Reshaping a nanobody against a Segatella HEAT repeat protein

A phenylalanine on a target helix, with an isoleucine and a methionine beside it and acidic side chains close by, was the most distinctive residue of this site. It belonged to a HEAT repeat domain-containing protein from Segatella, and the binder was a nanobody. All structures and binding outcomes here were predicted by computation, and none came from an assay.

Target sequence: MKIKNLEEALICFKENAIIHGECTQNGDYKRGNKSHKNIINAIKYISAEHKYEILEPLLEDNNLSVRIWAAYALLHVNTPKAVKALKEIVKTDSGIMGFNAEMTLDEFKKGNI

Starting nanobody: EVQLVESGGGVVQPGGSLRLSCAASGFTYSPVADYWYRQAAGIERELIASIRENGGTNYVDSVKGRFTISRDNSENTMYLQMNSLRAEDTGLYYCARLGRISNETLNLIAYWGQGTLVTVSS

Modelled complex:
């Protein structure tokens, strides 16, 4: 999908974050990698428009993958909120989403993201 | 093509041992972490063991002291040593990898094969 405005970018971000989370759970790596690419493209659009704040409400989305991806996108923009959201997921989810959130925090601490 | 292949499952008596293997191929970059799930009938998949890039391991309480996850990077293979097996350990065991698909990318989804069946019965 070619992104033409911020509303399309947000829709693309959220829809593909949901798909990415499903693929993480079921092992569908081909669709997962496609959804990952779409998420990155949405983030690039939002970054170019200097409108990262439209992602902040997604830090409290019902879907854990959406929360993780929003936190990822905001790590260098609003570090306190992004880190807090990831820590909440680690604390409350003992499954793969909690593990992904923990690894995201670890990689951020190491300077790899 | 990226692939994870589980093996080593079988039928064993309570108190017995099995060693599961997870052979990885087609990954260009080193993993962030590798892990094992299991799924018993009528229950959601459970993350039971993980091993990070630095070698750090985590286990759920129900398998601590009985199961050991390890990795042989030279063979691109991860293992789960399962000792003191119990009936409640019966299930389908899947391996998974949180890997990288580029220098800047995190959260690579592991491919889920058919899994390997572990049956613990007297």
């Amino acid at each position: 999908m070619k992104i033409k405005n911020l509303e399309e970018a947000l829709i693309c971000f959220k829809e593909n974050a949901i798909i990415h989370g499903e693929c993480t759970q079921n092992g569908d790596y081909k669709r997962g990698n496609k959804s990952h690419k779409n998420i990155i493209n949405a983030i690039k659009y939002i970054s170019a428009e200097h409108k990262y704040e439209i992602l902040e409400p997604l830090l409290e989305d019902n879907n854990l993958s959406v929360r993780i991806w929003a936190a990822y996108a905001l790590l260098h923009v609003n570090t306190p909120k992004a880190v807090k959201a990831l820590k909440e997921i680690v604390k409350t989810d003992s499954g793969i989403m909690g593990f992904n959130a923990e690894m995201t925090l670890d990689e951020f601490k190491k300077g790899n993201i | 093509e990226v692939q994870l292949v589980e093996s080593g499952g079988g039928v064993v008596q309570p108190g017995g041992s099995l060693r599961l293997s997870c052979a990885a191929s087609g990954f260009t970059y080193s993993p962030v972490a590798d892990y094992w799930y299991r799924q018993a009938a009528g229950i959601e998949r459970e993350l039971i063991a993980s091993i990070r890039e630095n070698g750090g391991t985590n286990y759920v309480d129900s398998v601590k002291g009985r199961f050991t996850i390890s990795r042989d990077n030279s063979e691109n293979t991860m293992y789960l040593q399962m000792n003191s097996l119990r009936a409640e350990d019966t299930g389908l065991y899947y391996c998974a990898r949180l890997g990288r698909i580029s220098n800047e990318t995190l959260n690579l989804i592991a491919y889920w094969g058919q899994g390997t069946l572990v049956t613990v019965s007297s």

Residues were numbered sequentially along each chain, without an antibody numbering scheme. In the starting model, the binder's CDR1 covered the hydrophobic patch: Ala33 and Tyr35 lay against target Phe99, Tyr35 also met target Ile96, and Val32 met target Met103. Arg52 in CDR2 formed salt bridges with target Glu102 and Asp106, while CDR3 reached from target Glu107 across to target His20. Each variant was made from the best design so far, called the baseline, and compared with it.

The first variant changed asparagine 58 to serine and isoleucine 109 to phenylalanine, and predicted binding held about level. Asn58 in CDR2 had no lasting contact, whereas Ile109 in CDR3 rested against target His20, Cys23, Thr24 and Gly27. The variant could not be placed reliably, so it was only an inference that one hydrophobic side chain had stood in for another. Neither mutation was kept.

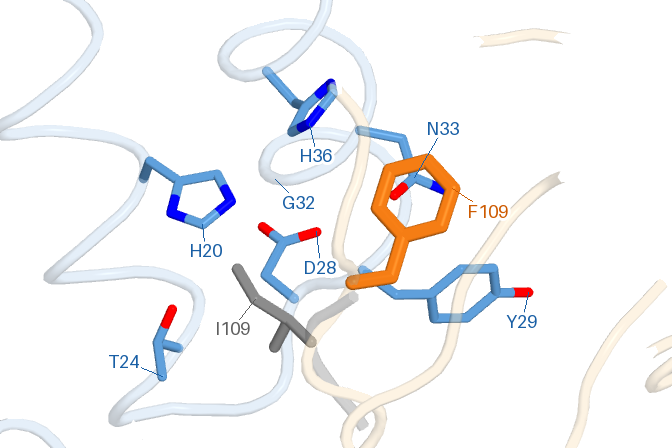
Isoleucine 109 to phenylalanine, laid onto the baseline pose near target His20, Thr24 and Tyr29, with the old side chain gray, the new one orange and target residues blue. Each close-up shows one of several predicted models, with close polar atoms joined by dashes; the text follows the consensus of the predictions, so the two can differ.

All told, the variant with arginine 52 to threonine and isoleucine 101 to leucine was predicted to bind more weakly. Threonine was too short and lacked the charge to reproduce the salt bridges to target Glu102 and Asp106, and leucine altered the shape of a CDR3 residue that had touched target Asn33. Lost charge pairing was a plausible cause, but the pose was uncertain and the mutations were not separated.

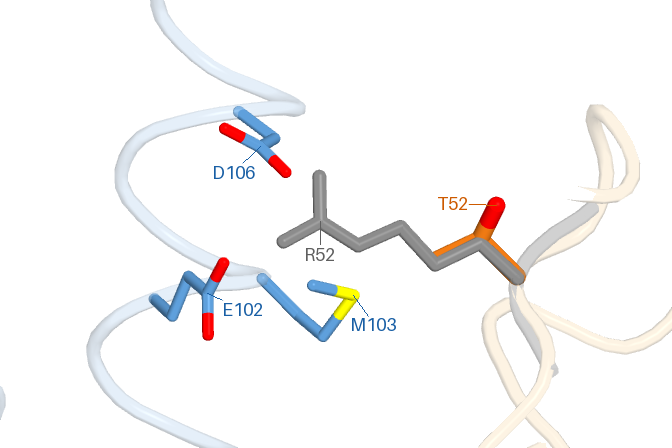
Arginine 52 to threonine, laid onto the baseline pose beside target Glu102, Met103 and Asp106.

Isoleucine 101 to leucine with isoleucine 109 to arginine was computed to be unfavorable for binding. The original isoleucines had met target Asn33 and the stretch from target His20 to Gly27, respectively. No dependable pose emerged, though a long, charged arginine may have been a poor substitute for compact nonpolar packing.

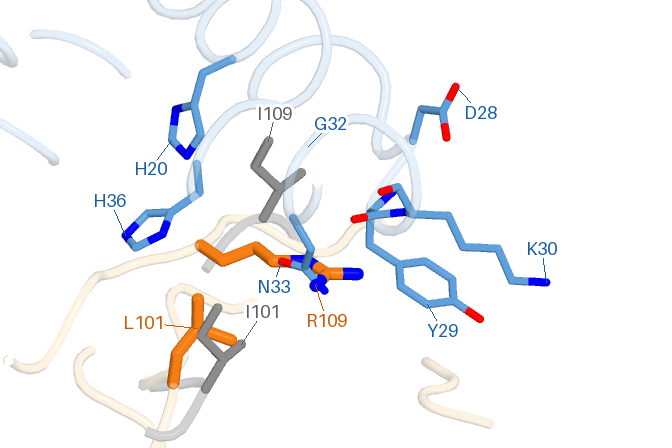
Isoleucine 109 to arginine and isoleucine 101 to leucine, laid onto the baseline pose near target His20, Tyr29 and Asn33.

For alanine 33 to aspartate with tyrosine 35 to methionine, the prediction amounted to a setback. Both CDR1 residues had lain on target Phe99, with the tyrosine also covering target Ile96. The new contacts were unresolved, but putting a carboxylate against a hydrophobic patch and removing an aromatic ring from it could each have been costly.

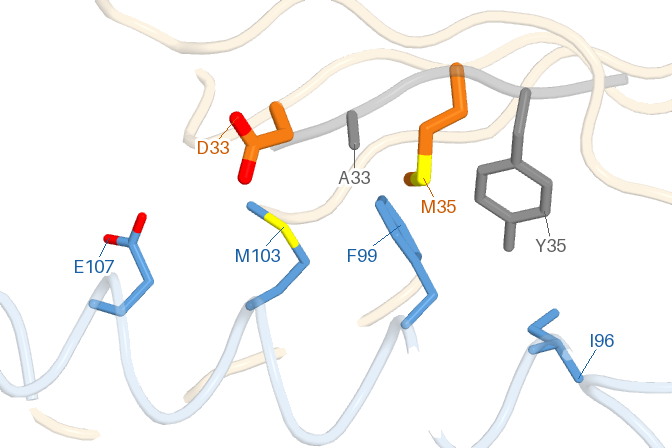
Alanine 33 to aspartate and tyrosine 35 to methionine, with target Ile96, Phe99 and Met103.

Next came arginine 100 to serine and asparagine 107 to tyrosine, and predicted binding worsened. In CDR3, Arg100 had formed a salt bridge with target Glu107, and Asn107 had only grazed target His20. Serine could not keep that charge pair, and tyrosine needed more room, but without a trustworthy pose either explanation remained tentative.

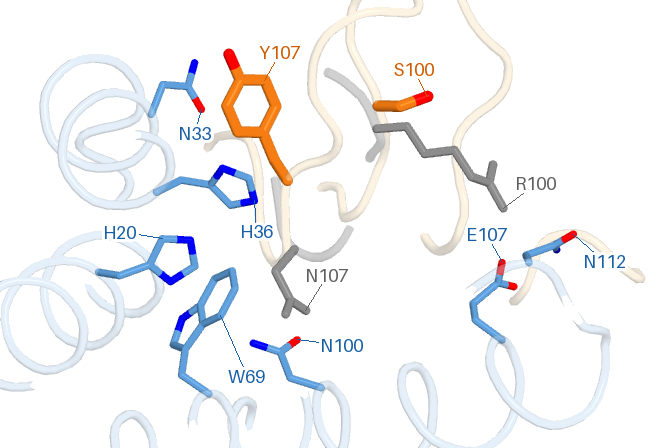
Asparagine 107 to tyrosine and arginine 100 to serine, laid onto the baseline pose near target His20, His36 and Glu107.

Overall, the tyrosine 111 to phenylalanine variant was expected to bind much as the baseline did. This CDR3 tyrosine had no persistent contact, while the phenylalanine leaned on target Tyr29. The backbone of binder Leu108 also gained a hydrogen bond to target Asn100, and binder Ile109 reached target Gly32. The added contacts brought no clear benefit, and the mutation was dropped.

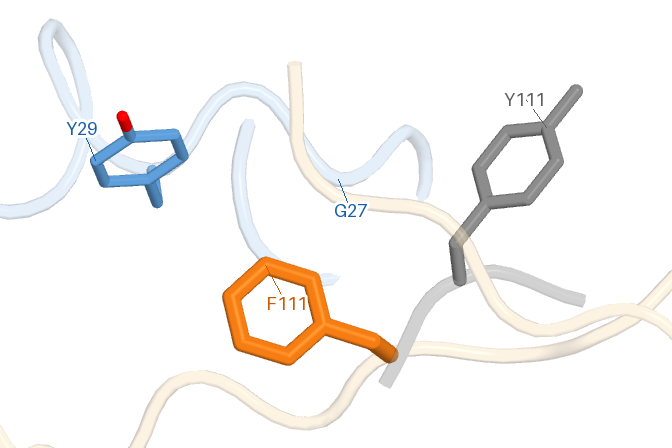
Tyrosine 111 to phenylalanine near target Gly27 and Tyr29, with the old binder laid onto the new pose.

Tyrosine 111 to threonine had essentially no effect on modelled binding. Its pose was uncertain, but tolerance of both a plain ring and a small polar side chain suggested that little depended on this position. The starting design remained the baseline.

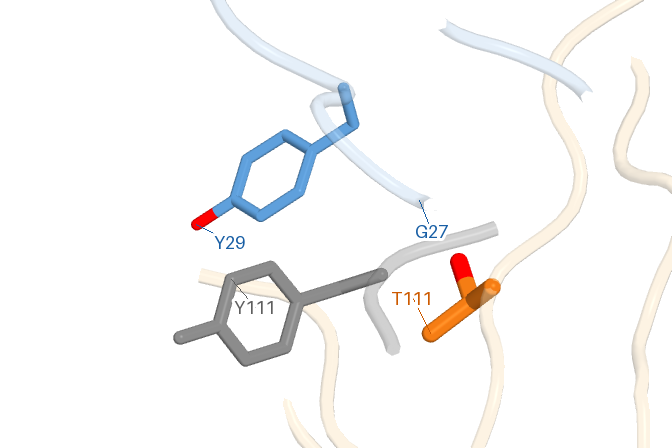
Tyrosine 111 to threonine, with target Gly27 and Tyr29.

The verdict on glutamate 104 to histidine was a predicted improvement. The CDR3 glutamate had made no stable contact, and the histidine merely brushed target Asn112. Elsewhere, binder Leu47 met target Phe99, the backbone of binder Leu108 hydrogen-bonded to target Asn100, and binder Trp112 bonded to the backbone of target Thr24. The histidine's own contact hardly explained the gain, although removing a negative charge near an acidic part of the target may have helped. This variant became the baseline.

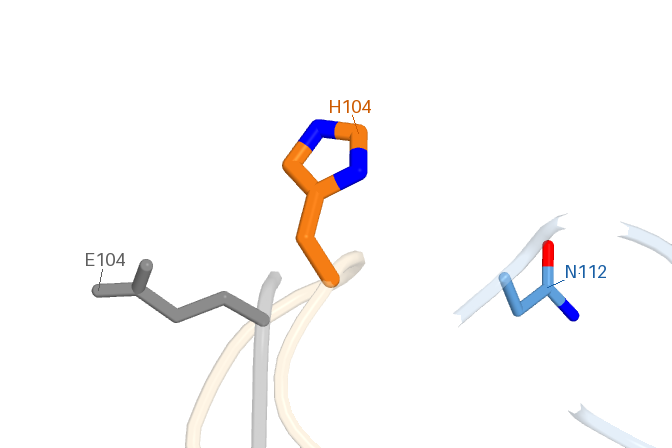
Glutamate 104 to histidine, with target Asn112.

When arginine 52 to threonine was paired with threonine 105 to valine, predicted binding worsened. In the baseline, Arg52 bridged to target Glu102 and Asp106 and lay along target Met103, while Thr105 in CDR3 scarcely reached target His36. The variant had no reliable pose, but the arginine had more to lose. The pair was not retained.

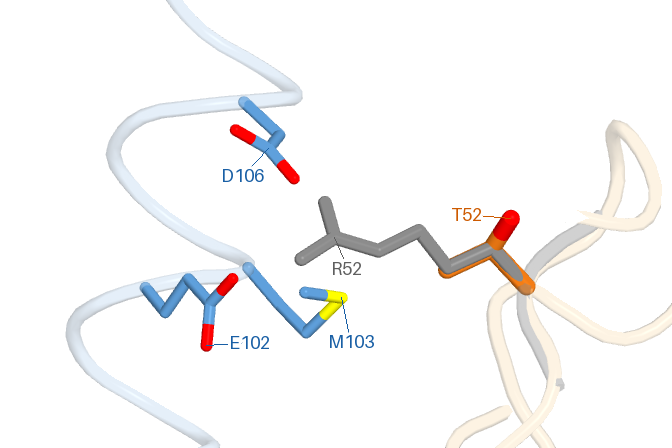
Arginine 52 to threonine, superposed on the baseline pose by target Glu102, Met103 and Asp106.

All told, the variant with arginine 52 to threonine alone was predicted to bind far more weakly. Although it could not be placed with confidence, it isolated the cost of replacing the arginine, probably through loss of the salt bridges. The preceding variant had suffered less, which hinted that valine at binder position 105 had offset some of the damage.

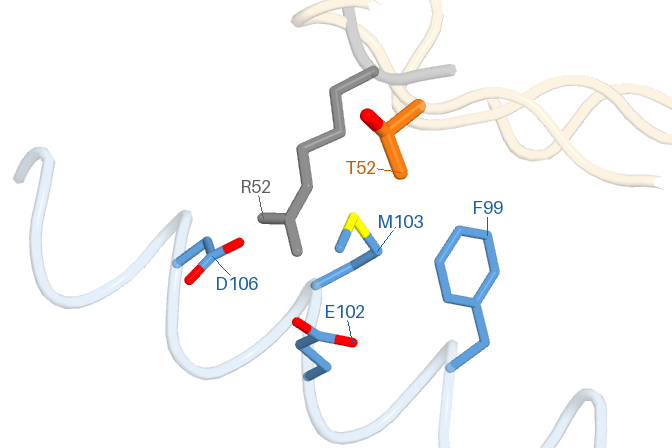
Arginine 52 to threonine, with target Phe99, Glu102, Met103 and Asp106.

Threonine 105 to valine with asparagine 107 to histidine was strongly favorable in the prediction, and the pose shifted. Where the threonine had skimmed target His36, the valine nestled among target Tyr72, Met103, Glu107 and Ile113. Exchanging a hydroxyl for a methyl group plausibly suited these largely nonpolar surroundings. His107 kept the asparagine's hydrogen bond to target Asn33 and its packing against target His36, but lost the bond to target His20.

The shift also changed the partners of target Phe99, which gained binder Val32 and Arg52 and lost binder Tyr35, Leu47 and Ser50. Leu47 now touched target Ser94. With so much rearranged, the gain could not be assigned to either mutation alone, and both entered the baseline.

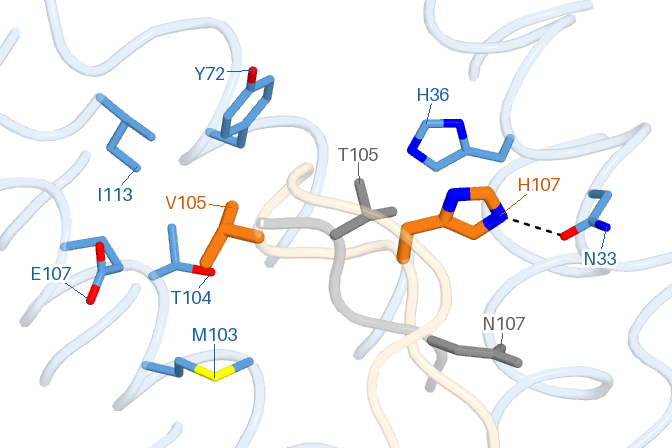
Threonine 105 to valine and asparagine 107 to histidine near target Asn33, His36, Tyr72 and Met103, with the old binder laid onto the new pose.

For histidine 104 to tyrosine with leucine 106 to tyrosine, the computed result was a large setback. In the shifted pose, binder His104 hydrogen-bonded to target His36 and Tyr72 and also pressed against target Ile40 and Trp69. Binder Leu106 sat against target Ile68, Trp69 and Tyr72, with its backbone bonded to target His20. No convincing pose was found for the variant, and the larger rings may have overfilled a surface already lined with aromatic residues.

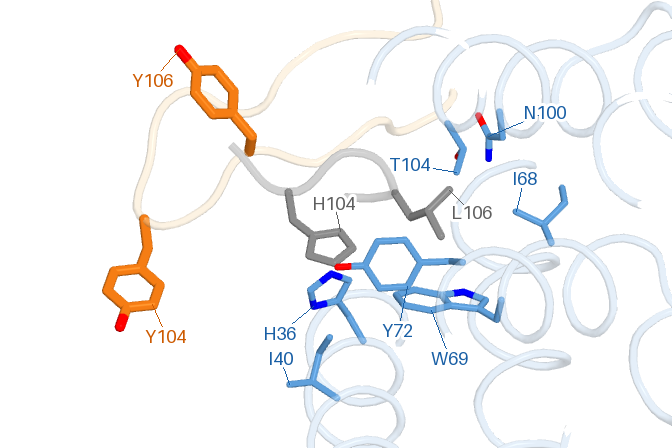
Leucine 106 to tyrosine and histidine 104 to tyrosine, laid onto the baseline pose near target His36, Ile68, Trp69 and Tyr72.

The next mutations were leucine 108 to methionine and isoleucine 109 to tyrosine, and predicted binding improved. Met108 stayed against target Met103, though the leucine's backbone hydrogen bond to target Thr24 was gone. Ile109 had touched target Gly27 and Tyr29, whereas the tyrosine lay against target Cys23, Tyr29 and Gly32. It also hydrogen-bonded to the backbone of target Gly32 and Asn33 and to the Asn33 side chain, and binder Leu106 gained contact with target Asn100. A ring with a polar tip seemed well matched to this spot, though its contribution was not isolated. Both mutations were carried forward.

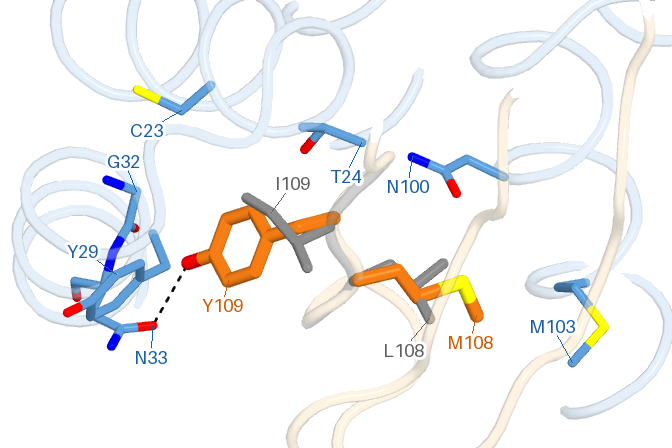
Isoleucine 109 to tyrosine and leucine 108 to methionine, with target Cys23, Tyr29, Gly32, Asn33 and Met103.

On balance, the proline 31 to valine variant was expected to bind more weakly. Neither residue at this CDR1 position held a contact with the target. Binder Leu98 lost its packing against target Ile96, while the backbone of binder Met108 gained a hydrogen bond to target Thr24. These changes did not clearly explain the result, and proline's rigidity may have helped to shape the loop.

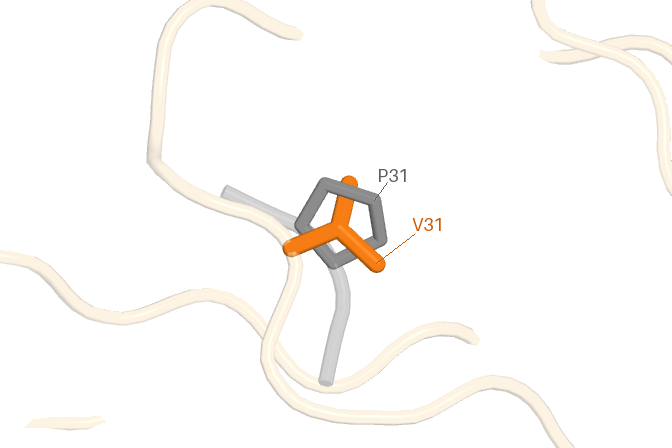
Proline 31 to valine, with no target residue close enough to be drawn.

Valine 32 to leucine with arginine 52 to threonine was unfavorable for modelled binding. The leucine kept target Phe99 and added target Met103, while the threonine touched Phe99 but lost the salt bridge to target Glu102. Binder Met108 moved from target Met103 to Phe99, and binder Val105 picked up target Ile113. The extra packing apparently failed to make up for the missing charge pair.

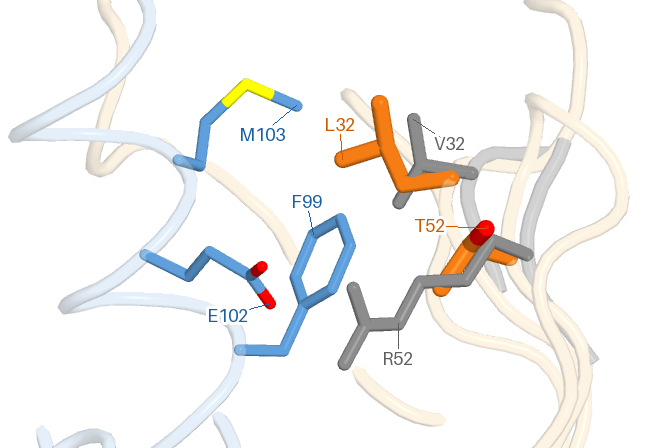
Valine 32 to leucine and arginine 52 to threonine, with target Phe99, Glu102 and Met103.

In sum, binder tyrosine 29 to leucine with tyrosine 109 to threonine was a large predicted setback. Position 29 in CDR1 had no sustained contact before or after. Thr109 retained only the packing against the target's own Tyr29, losing the contacts with target Cys23, Gly32 and Asn33, hydrogen bonds included. That loss was the likelier cause, although an effect on the shape of CDR1 could not be excluded.

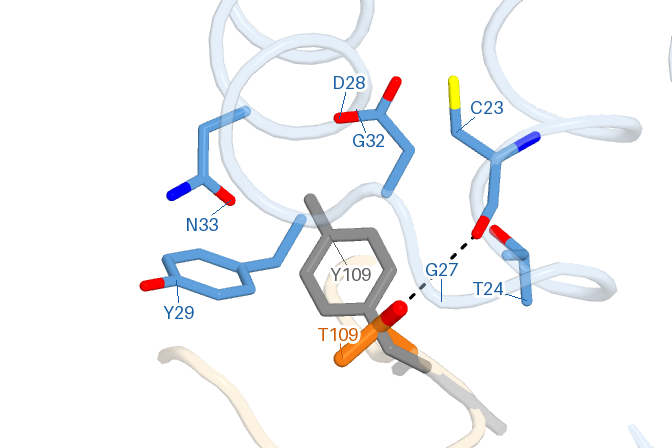
Tyrosine 109 to threonine, with target Cys23, Tyr29, Gly32 and Asn33.

With arginine 52 to methionine, predicted binding worsened. Methionine preserved the packing against target Phe99, and binder Met108 also reached that ring, but the salt bridge to target Glu102 disappeared. Since a long neutral side chain fell short, as a small polar one had, the positive charge appeared to matter.

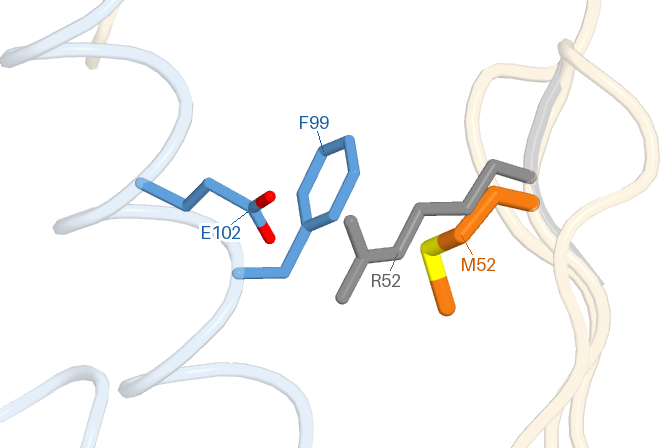
Arginine 52 to methionine, with target Phe99 and Glu102.

All told, the valine 105 to proline variant was predicted to bind about as well as the baseline. Proline kept target Met103 and Glu107 and traded target Tyr72 for Thr104 and Ile113, while binder Met108 gained target Phe99. Either compact nonpolar residue seemed able to fill this space, and valine stayed.

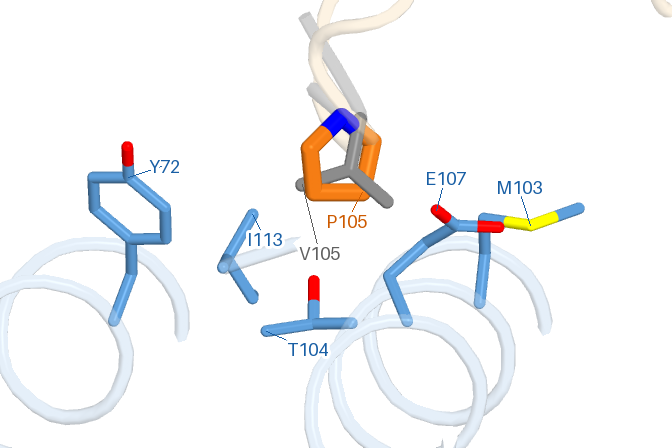
Valine 105 to proline, with target Tyr72, Met103, Thr104, Glu107 and Ile113.

The best design overall carried glutamate 104 to histidine, threonine 105 to valine, asparagine 107 to histidine, leucine 108 to methionine and isoleucine 109 to tyrosine, all in CDR3. It was predicted to bind far better than the start, with moderate confidence in its modelled interface.

Final nanobody: EVQLVESGGGVVQPGGSLRLSCAASGFTYSPVADYWYRQAAGIERELIASIRENGGTNYVDSVKGRFTISRDNSENTMYLQMNSLRAEDTGLYYCARLGRISNHVLHMYAYWGQGTLVTVSS

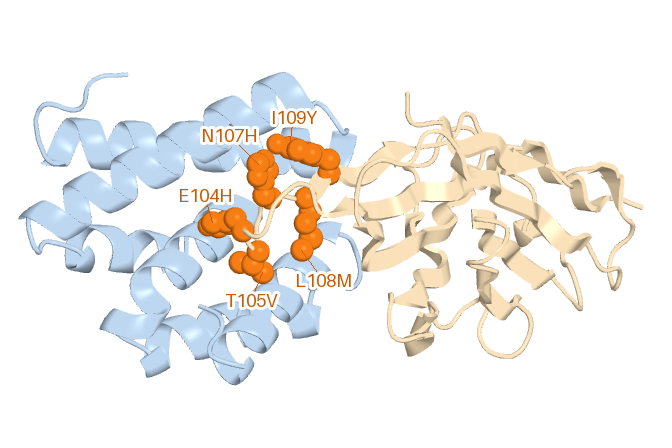
The whole final complex, with the target pale blue, the binder pale orange and the side chains that differ from the start as orange spheres.

The predictions favored a binder that covered target Phe99 and Ile96 with nonpolar or aromatic side chains, here Val32, Ala33, Tyr35 and Leu98, and kept Arg52 to pair with target Glu102. In CDR3, they favored His104 hydrogen-bonding to target His36 and Tyr72, a compact valine or proline at 105 beside target Met103, and Leu106 against target Ile68, Trp69 and Tyr72. The preferred loop continued with His107 bonding to target Asn33, Met108 on target Met103, and Tyr109 supplying both a ring and a hydroxyl near target Gly32 and Asn33.

The clearest things to avoid, according to single mutations, were a neutral replacement for binder Arg52 and valine in place of binder Pro31. With less certainty, because they came in pairs, the predictions also disfavored aspartate at binder position 33 with methionine at 35, serine at 100 with tyrosine at 107, tyrosines at both 104 and 106, and arginine or threonine at 109.